# Designing a minibinder against bacterial ADP-ribosylation/crystallin J1

Target sequence: MTAIRPKTTVLYRPIGRKELDLIAESGFLAFPPRLPGQPIFYPVLNESYATQIARDWNTNDAASGFVGFVTRFRVRSAFLARYEVKTVGGSAHQEYWIPAEDLDEFNQNLDGPIEVIAEFLPRGRSA

Starting binder: MSERAREAKRIFEELKKFMSPEQIERFKRVIREMVEAVRRGEKPVVPENYFDHLFQYIFRGALDGPPDLF

Predicted complex (target, then binder):
């Protein structure tokens, strides 16, 4: 191996229960393939953005099991260079749009495990 | 046109590059029906497993925009 290590970028992804279970089945080494009708995989650049989505969106989403998790992972920057950073709303809301057909290659460019760094439950009340 | 509506239109134009014609038409129809429901004072219906945080973002912008935003 050369003395120069590949540059990596830290990214985040808000997920629900089903996706977490599949990630765990991979040994925390891969994201699952997208469902039909989901053409894009959305890793985000800002931890606060991922947190906002996990806390506010995933906890209200039935497909997520009404729970949100924030994952953190590293991706080889050379792989990411083929994609544009997309801004959705404000400058703190940056993400990549990875075509679903590229997700296997995305997974091969992960550097280290996918980590779960936060969990959110719905803020409902029982009467 | 509000900044949220302008931004939603911009994001939708980029998303179209990842969608089939059928997916684009369904996306437009779902947004329109949800906006119309809200404007009638009704709860909008979101198809199960259909959309994500970008859909919600675009929907919020569409509420601010003209009926033919997309």
């Amino acid at each position: 191996m050369t003395a120069i290590r590949p540059k990596t970028t830290v990214l985040y992804r808000p997920i629900g229960r089903k996706e977490l279970d599949l990630i765990a089945e991979s040994g925390f080494l891969a994201f699952p393939p997208r469902l039909p009708g989901q053409p894009i995989f959305y890793p985000v650049l800002n931890e606060s953005y991922a947190t906002q989505i996990a806390r506010d969106w995933n906890t209200n989403d039935a497909a997520s099991g009404f729970v949100g998790f924030v994952t953190r992972f590293r991706v080889r920057s050379a792989f990411l260079a083929r994609y544009e950073v997309k801004t959705v709303g404000g400058s703190a809301h940056q993400e990549y749009w990875i075509p679903a057909e590229d997700l296997d290659e995305f997974n091969q460019n992960l550097d280290g495990p996918i980590e779960v760094i936060a969990e959110f439950l719905p803020r409902g009340r029982s009467a | 046109m509000s900044e949220r509506a302008r931004e939603a239109k911009r994001i939708f134009e980029e998303l179209k590059k990842f969608m089939s014609p059928e997916q684009i038409e369904r996306f437009k129809r779902v947004i329109r029906e949800m906006v119309e429901a809200v404007r009638r004072g009704e709860k909008p219906v979101v198809p199960e497993n259909y959309f994500d945080h970008l859909f919600q973002y675009i929907f919020r912008g569409a509420l601010d925009g003209p009926p033919d935003l997309f």

Every structure and binding effect described here comes from computation, not from measurement.

## The edges of the interface

Q: What happens with E7N in the binder's helix 1 and Y57L in its helix 3?

A: Predicted binding is essentially unchanged, so the starting design remains the baseline. N7 gains a hydrogen bond to the backbone of target V88, which E7 only grazes. L57 still rests on V88 but, lacking a hydroxyl, loses tyrosine's bond to the target's G89 backbone. Gain and loss may cancel.

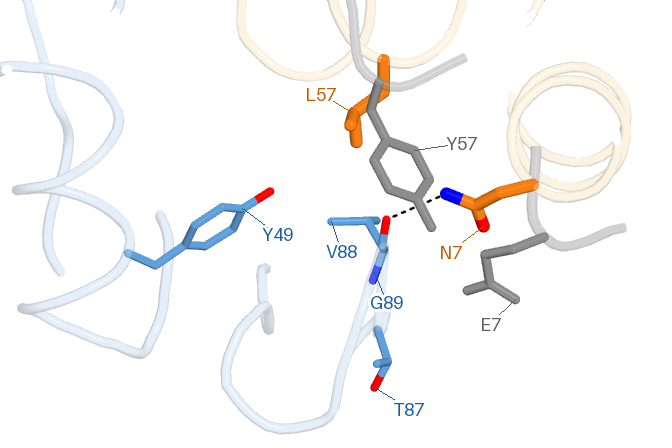
Y57L and E7N near target T87, V88 and G89, with old side chains gray, new ones orange and target residues blue. Each close-up shows one of several predicted models, with close polar atoms joined by dashes; some don't hold up in repeat predictions, and the text doesn't count them.

Q: What about N49R and F51M, in the binder loop before helix 3?

A: The variant ranks about level and is set aside. Both original residues hardly reach the target. R49 now bonds through its backbone to target Q38, and M51 lies against target W57 and D61, but the added contacts bring no clear benefit.

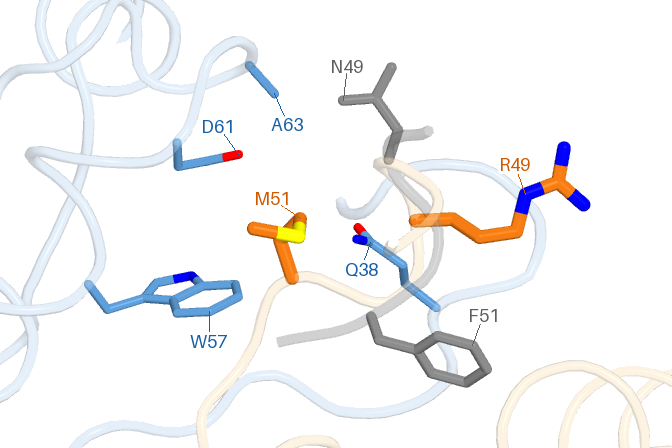
N49R and F51M with target Q38, W57, D61 and A63.

## The helices facing target W97 and Y42

Q: How does helix 1 respond to E7W, I11F and E14R?

A: Computed binding drops sharply, and the variant cannot be placed reliably. In the baseline, I11 and E14 lean on target W97, and E14 forms a salt bridge with target K86. Arginine may repel that lysine, or the new rings may crowd the surface.

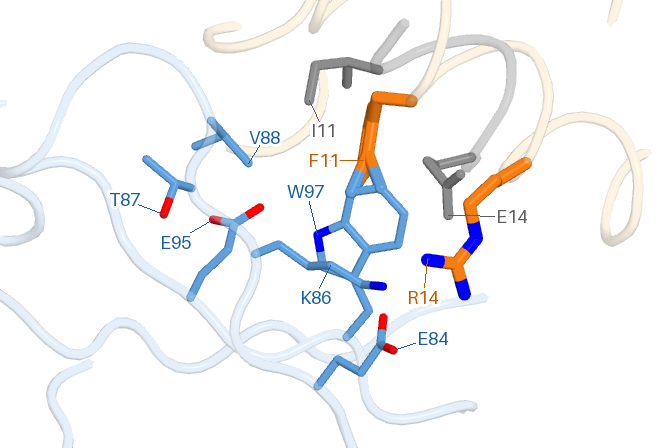
E14R and I11F with target K86, V88 and W97.

Q: Suppose the same helix takes E14M and L15Y?

A: This variant ranks lower, with an uncertain pose. Methionine has no charge to offer target K86, and tyrosine may be too bulky where L15 fits against target I40 and W97.

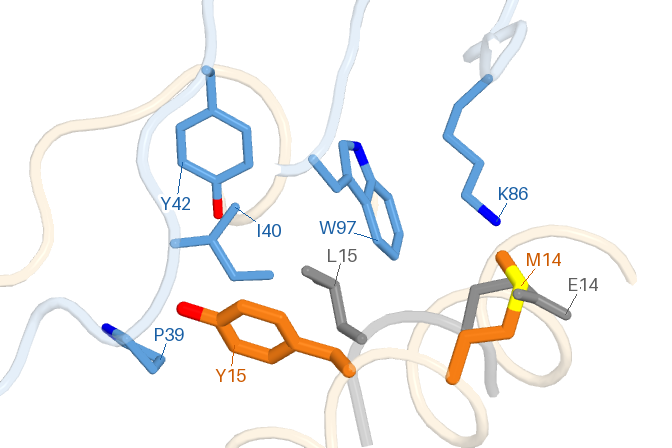
L15Y and E14M beside target I40, K86 and W97.

Q: And if L15Y is paired with H53D in helix 3?

A: Predicted binding is reduced, again without a dependable structure. The baseline's H53 sits against target Y42 and I53 and hydrogen-bonds to target E95. Aspartate would remove the ring and put an acid beside an acid, though L15Y may share the blame.

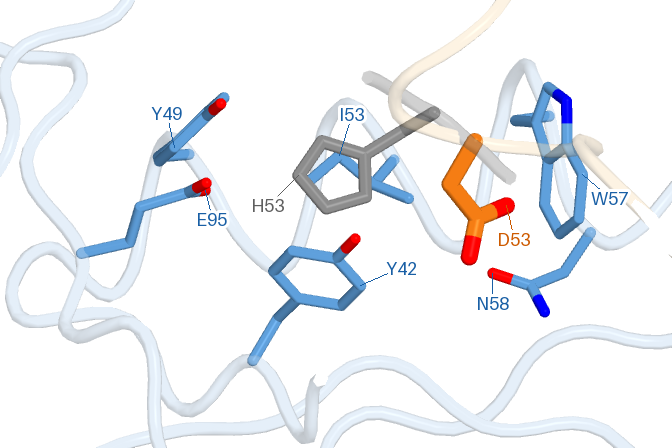
H53D laid onto the baseline's pose, among target Y42, I53 and E95.

Q: What follows from I11T in helix 1 with H53Q and Q56F in helix 3?

A: The variant is predicted to bind more weakly, and its placement is unclear. Threonine offers target W97 less nonpolar surface, glutamine lacks the ring that meets target Y42, and phenylalanine adds bulk beside target W57. Any of these could matter.

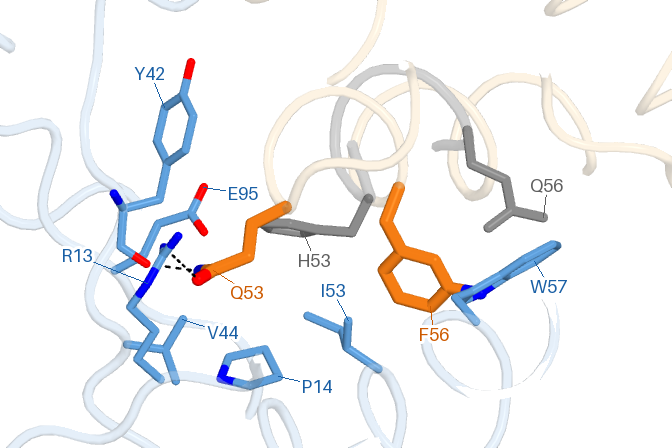
H53Q and Q56F with target Y42, I53, W57 and E95.

Q: How do E14K and L15M fare in helix 1?

A: Computed binding goes down. No trustworthy pose shows how methionine meets target I40 and W97, but replacing the acidic partner of target K86 with another lysine is a plausible cause.

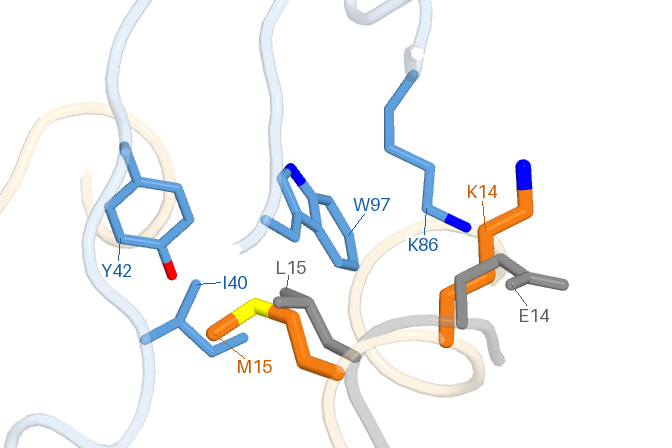
L15M and E14K near target I40, K86 and W97.

Q: What of F18V in helix 1, N49Y in the loop and L54H in helix 3?

A: The combination ranks lower, and its contacts are unresolved. The baseline's F18 covers target P39, I40, W97 and P99, while L54 nestles among target Y42, V88 and W97. A small valine and a polar histidine probably cover these surfaces less well.

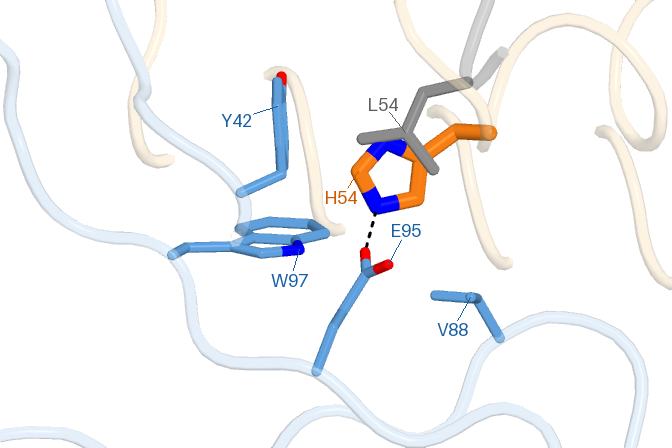
L54H among target Y42, V88, E95 and W97.

## Helix 1 and the loop along target Q38

Q: What does L15M do alongside the loop mutation N49E?

A: Predicted binding is improved, and this variant becomes the baseline. Where N49 only brushes the target, E49 settles against target Q38 and hydrogen-bonds to it through the backbone. Binder F51 also gains contact with target D61. M15 keeps target W97 but loses I40, so the loop seems the likelier source of the gain, although neither mutation is tested alone. Since M15 is tolerated here, E14K looks more suspect in the earlier pairing.

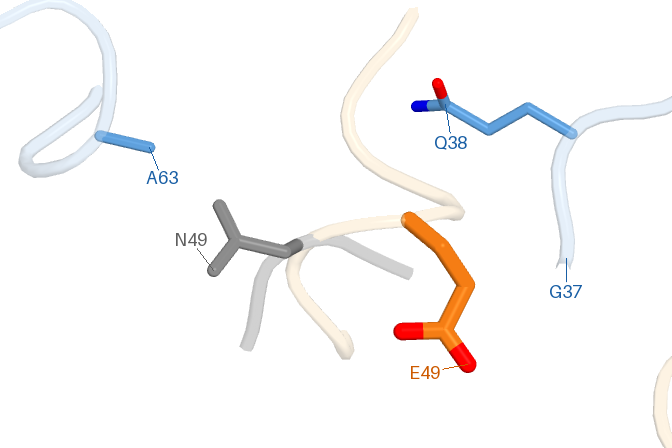
N49E beside target G37, Q38 and A63.

Q: From here, what is the effect of E14R in helix 1 and E49L in the loop?

A: Computed binding falls steeply, leaving no reliable pose. Leucine could in principle keep the backbone bond to target Q38, whereas arginine cannot keep the salt bridge to target K86. That again points toward the charge at binder position 14.

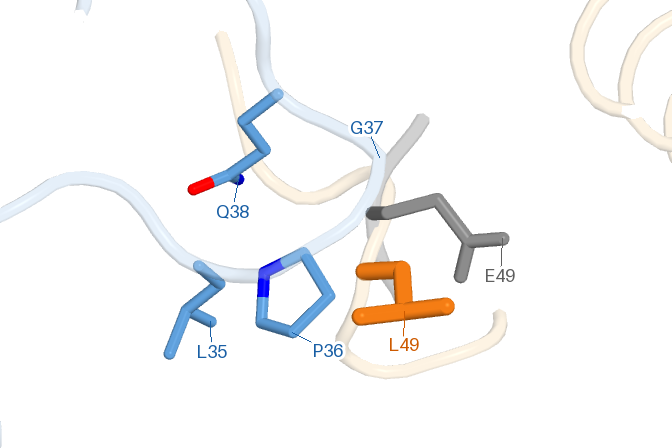
E49L with target L35, P36, G37 and Q38.

Q: How about F18Y in helix 1, D52E in the loop and Q56M in helix 3?

A: The variant ranks higher, and all three mutations enter the baseline. D52 had only a glancing hold on target Y42 and W57. Glutamate, one methylene longer, forms a salt bridge with target R34 and lies against Q38 and Y42. Y18 keeps the ring's contacts with target I40, W97 and P99, and M56 stays on target W57. Elsewhere, binder E7 bonds to the target's G89 backbone and binder M15 regains I40. The salt bridge is an appealing explanation, but its share cannot be separated out.

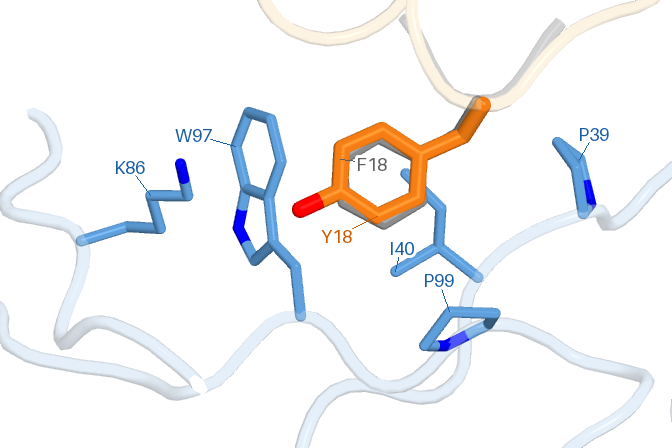
F18Y with target I40, W97 and P99.

Q: What if Q23V in helix 2 accompanies E52R in the loop?

A: Predicted binding is greatly reduced, and the binder shifts. Valine cannot make glutamine's hydrogen bond to the target's P36 backbone. R52 gives up target R34 and lands on target I53 and W57, close to the like charge of R13. Binder E49 pairs with R13 but also nears target E19, while binder E48 loses its salt bridge to target K18. The charge reversal plausibly unsettles the whole loop.

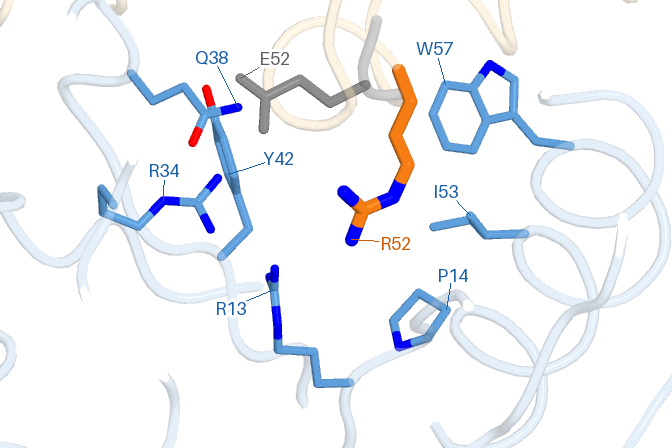
E52R with target R13, R34, I53 and W57.

## Helix 3 and the surface from target E95 to R34

Q: Where do E49Y in the loop and L54N in helix 3 leave the design?

A: It is predicted to bind more weakly. The new tyrosine preserves the contacts with target L35, G37 and Q38. N54 keeps target Y42 and hydrogen-bonds to E95, but lets go of V88 and W97. That lost packing probably outweighs both the bond and a new contact between binder Y57 and target Y49.

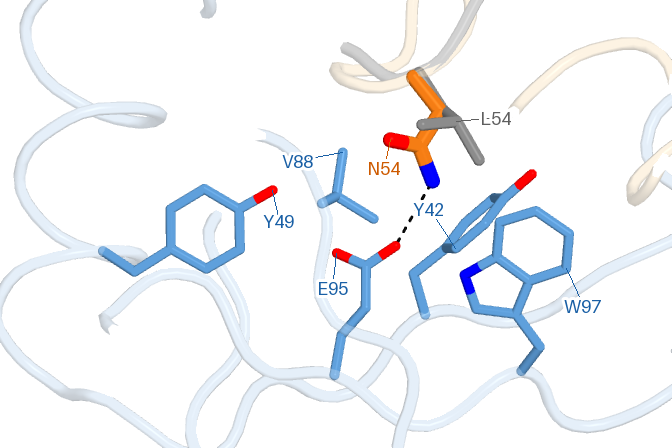
L54N among target Y42, V88, E95 and W97.

Q: What comes of E14Y in helix 1 with H53K in helix 3?

A: The variant ranks far lower. K53 forms a salt bridge with target E95 and bonds to target Y49, but leaves target I53. Y14 touches target I40 and W97 and bonds to the W97 backbone, at the cost of the K86 salt bridge. The binder moves, its M15 and Y18 come off W97, and its R10 loses a bond to the target's T87 backbone. Attractive local contacts apparently cannot pay for a displaced helix 1.

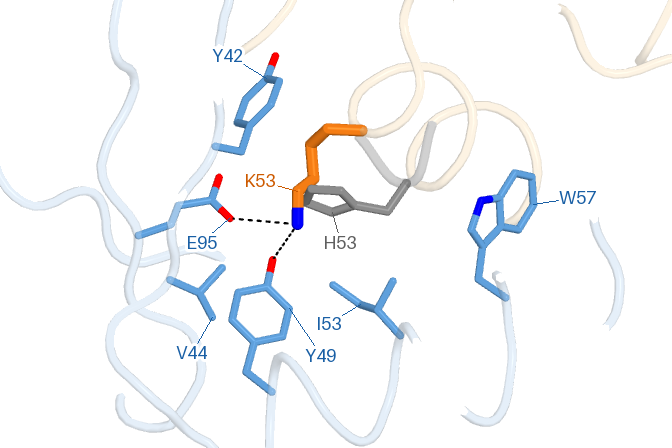
H53K with target Y42, Y49, I53 and E95.

Q: How does E52R behave when its partner is M56W in helix 3?

A: Computed binding goes down a long way. W56 lies on target W57 as methionine does, but R52 finds no lasting partner, and binder M15 slips off target I40. Both E52R variants lose the pairing with target R34, which suggests a shared cause.

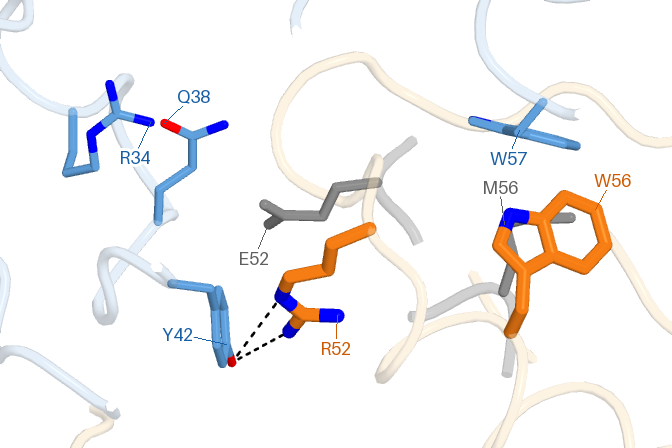
E52R and M56W near target R34, Q38, Y42 and W57.

Q: And E52S in the loop with L54Y in helix 3?

A: This variant is predicted to bind much more weakly. Y54 retains leucine's contacts and hydrogen-bonds to target E95, while binder H53 loses its own bond there. The short, neutral S52 abandons target R34. Bonds from binder R10 to target T87 and from binder E49 to target Q38 also vanish, despite new packing on target K18 and G37. The missing acid, the bulky ring or both may be responsible.

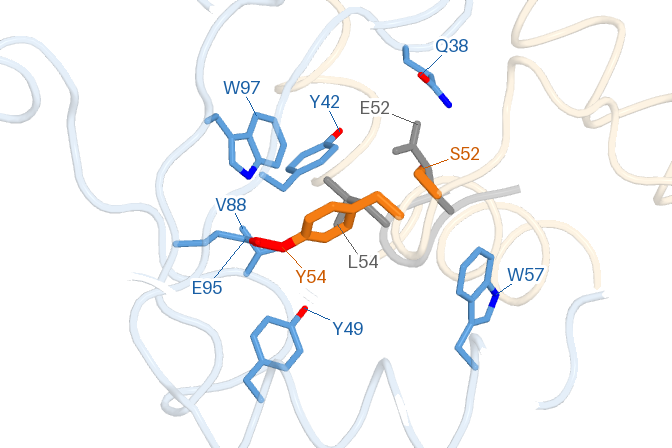
L54Y and E52S with target Q38, Y42, V88, E95 and W97.

Q: What happens with Y50L in the loop and L54R in helix 3?

A: Computed binding goes up, making this the new baseline. R54 gives up target W97 but keeps Y42 and V88 and forms a salt bridge with E95. Arginine seems to suit this mixed surface, with a hydrocarbon stem for packing and a charged tip for the acid. L50 may contribute too, resting on target G37, which tyrosine only skims. The backbone bond to target Q38 passes from binder E49 to F51, E49 leaves target L35, and binder H53 trades target Y42 for W57.

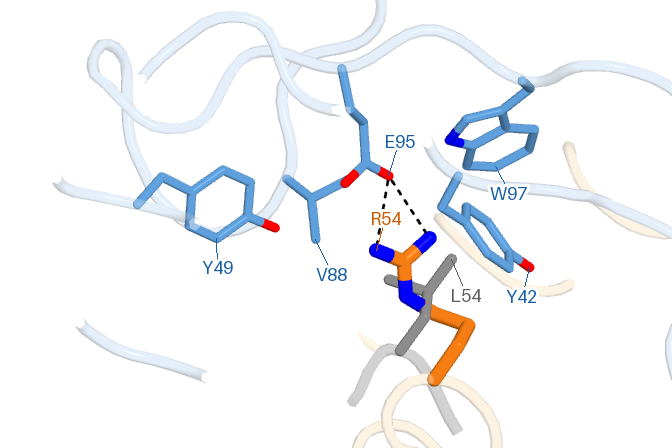
L54R among target Y42, V88, E95 and W97.

Q: What results from Y18F in helix 1, E52D in the loop and M56N in helix 3?

A: Predicted binding holds about steady, and the baseline stays. F18 covers the same target residues as tyrosine, suggesting that the hydroxyl matters little. D52 loses its packing against target Q38 but still pairs with R34, and N56, like methionine, scarcely meets target W57. Binder F51 loses its hold on target Q38, D61 and A63, and the contacts do not explain why this costs so little.

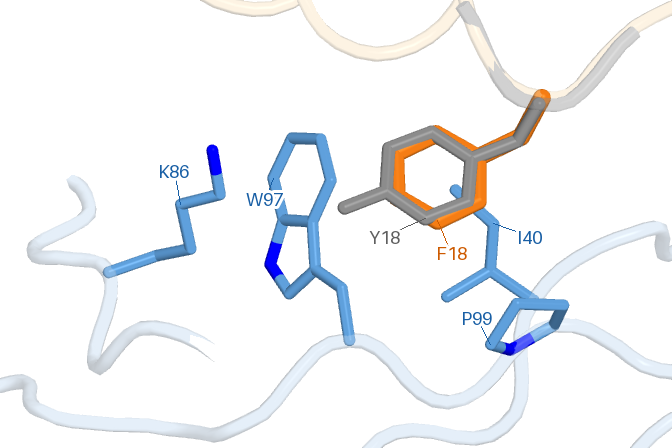
Y18F beside target I40, W97 and P99.

## The interface as a whole

The best design carries L15M, F18Y, N49E, Y50L, D52E, L54R and Q56M. It ranks far higher than the start, and its interface is predicted with confidence.

Final binder: MSERAREAKRIFEEMKKYMSPEQIERFKRVIREMVEAVRRGEKPVVPEELFEHRFMYIFRGALDGPPDLF

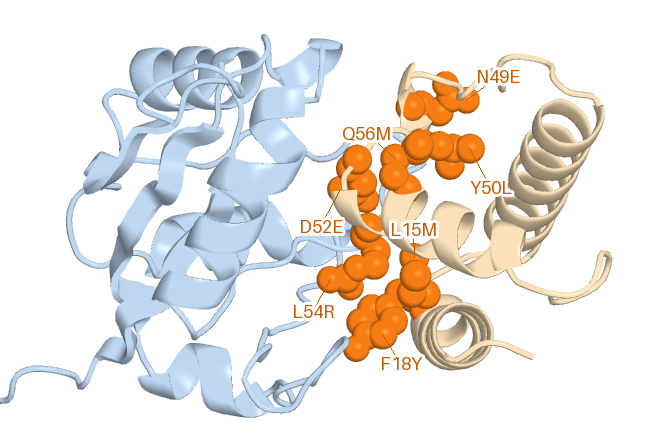
The final complex, with the target pale blue, the binder pale orange and side chains that differ from the start as orange spheres.

The predictions favor a nonpolar face on helix 1, with binder I11, M15 and an aromatic ring at 18 gathered around target W97. They also favor complementary charges: glutamate at binder position 14 for target K86, an acid at 52 that reaches target R34, and arginine at 54, which pairs with target E95 while covering Y42 and V88. The binder's loop residues 49 to 51 do well lying close along target G37 and Q38, followed by histidine at 53 against target I53 and W57. Binder position 56 appears more forgiving.

Because the mutations come in groups, each preference is an inference. With that caution, the predictions argue against removing or reversing the negative charges at binder positions 14 and 52, placing tyrosine at 15, replacing H53, or putting asparagine, histidine or tyrosine at 54. A new hydrogen bond or salt bridge seems most useful when the packing around it largely survives.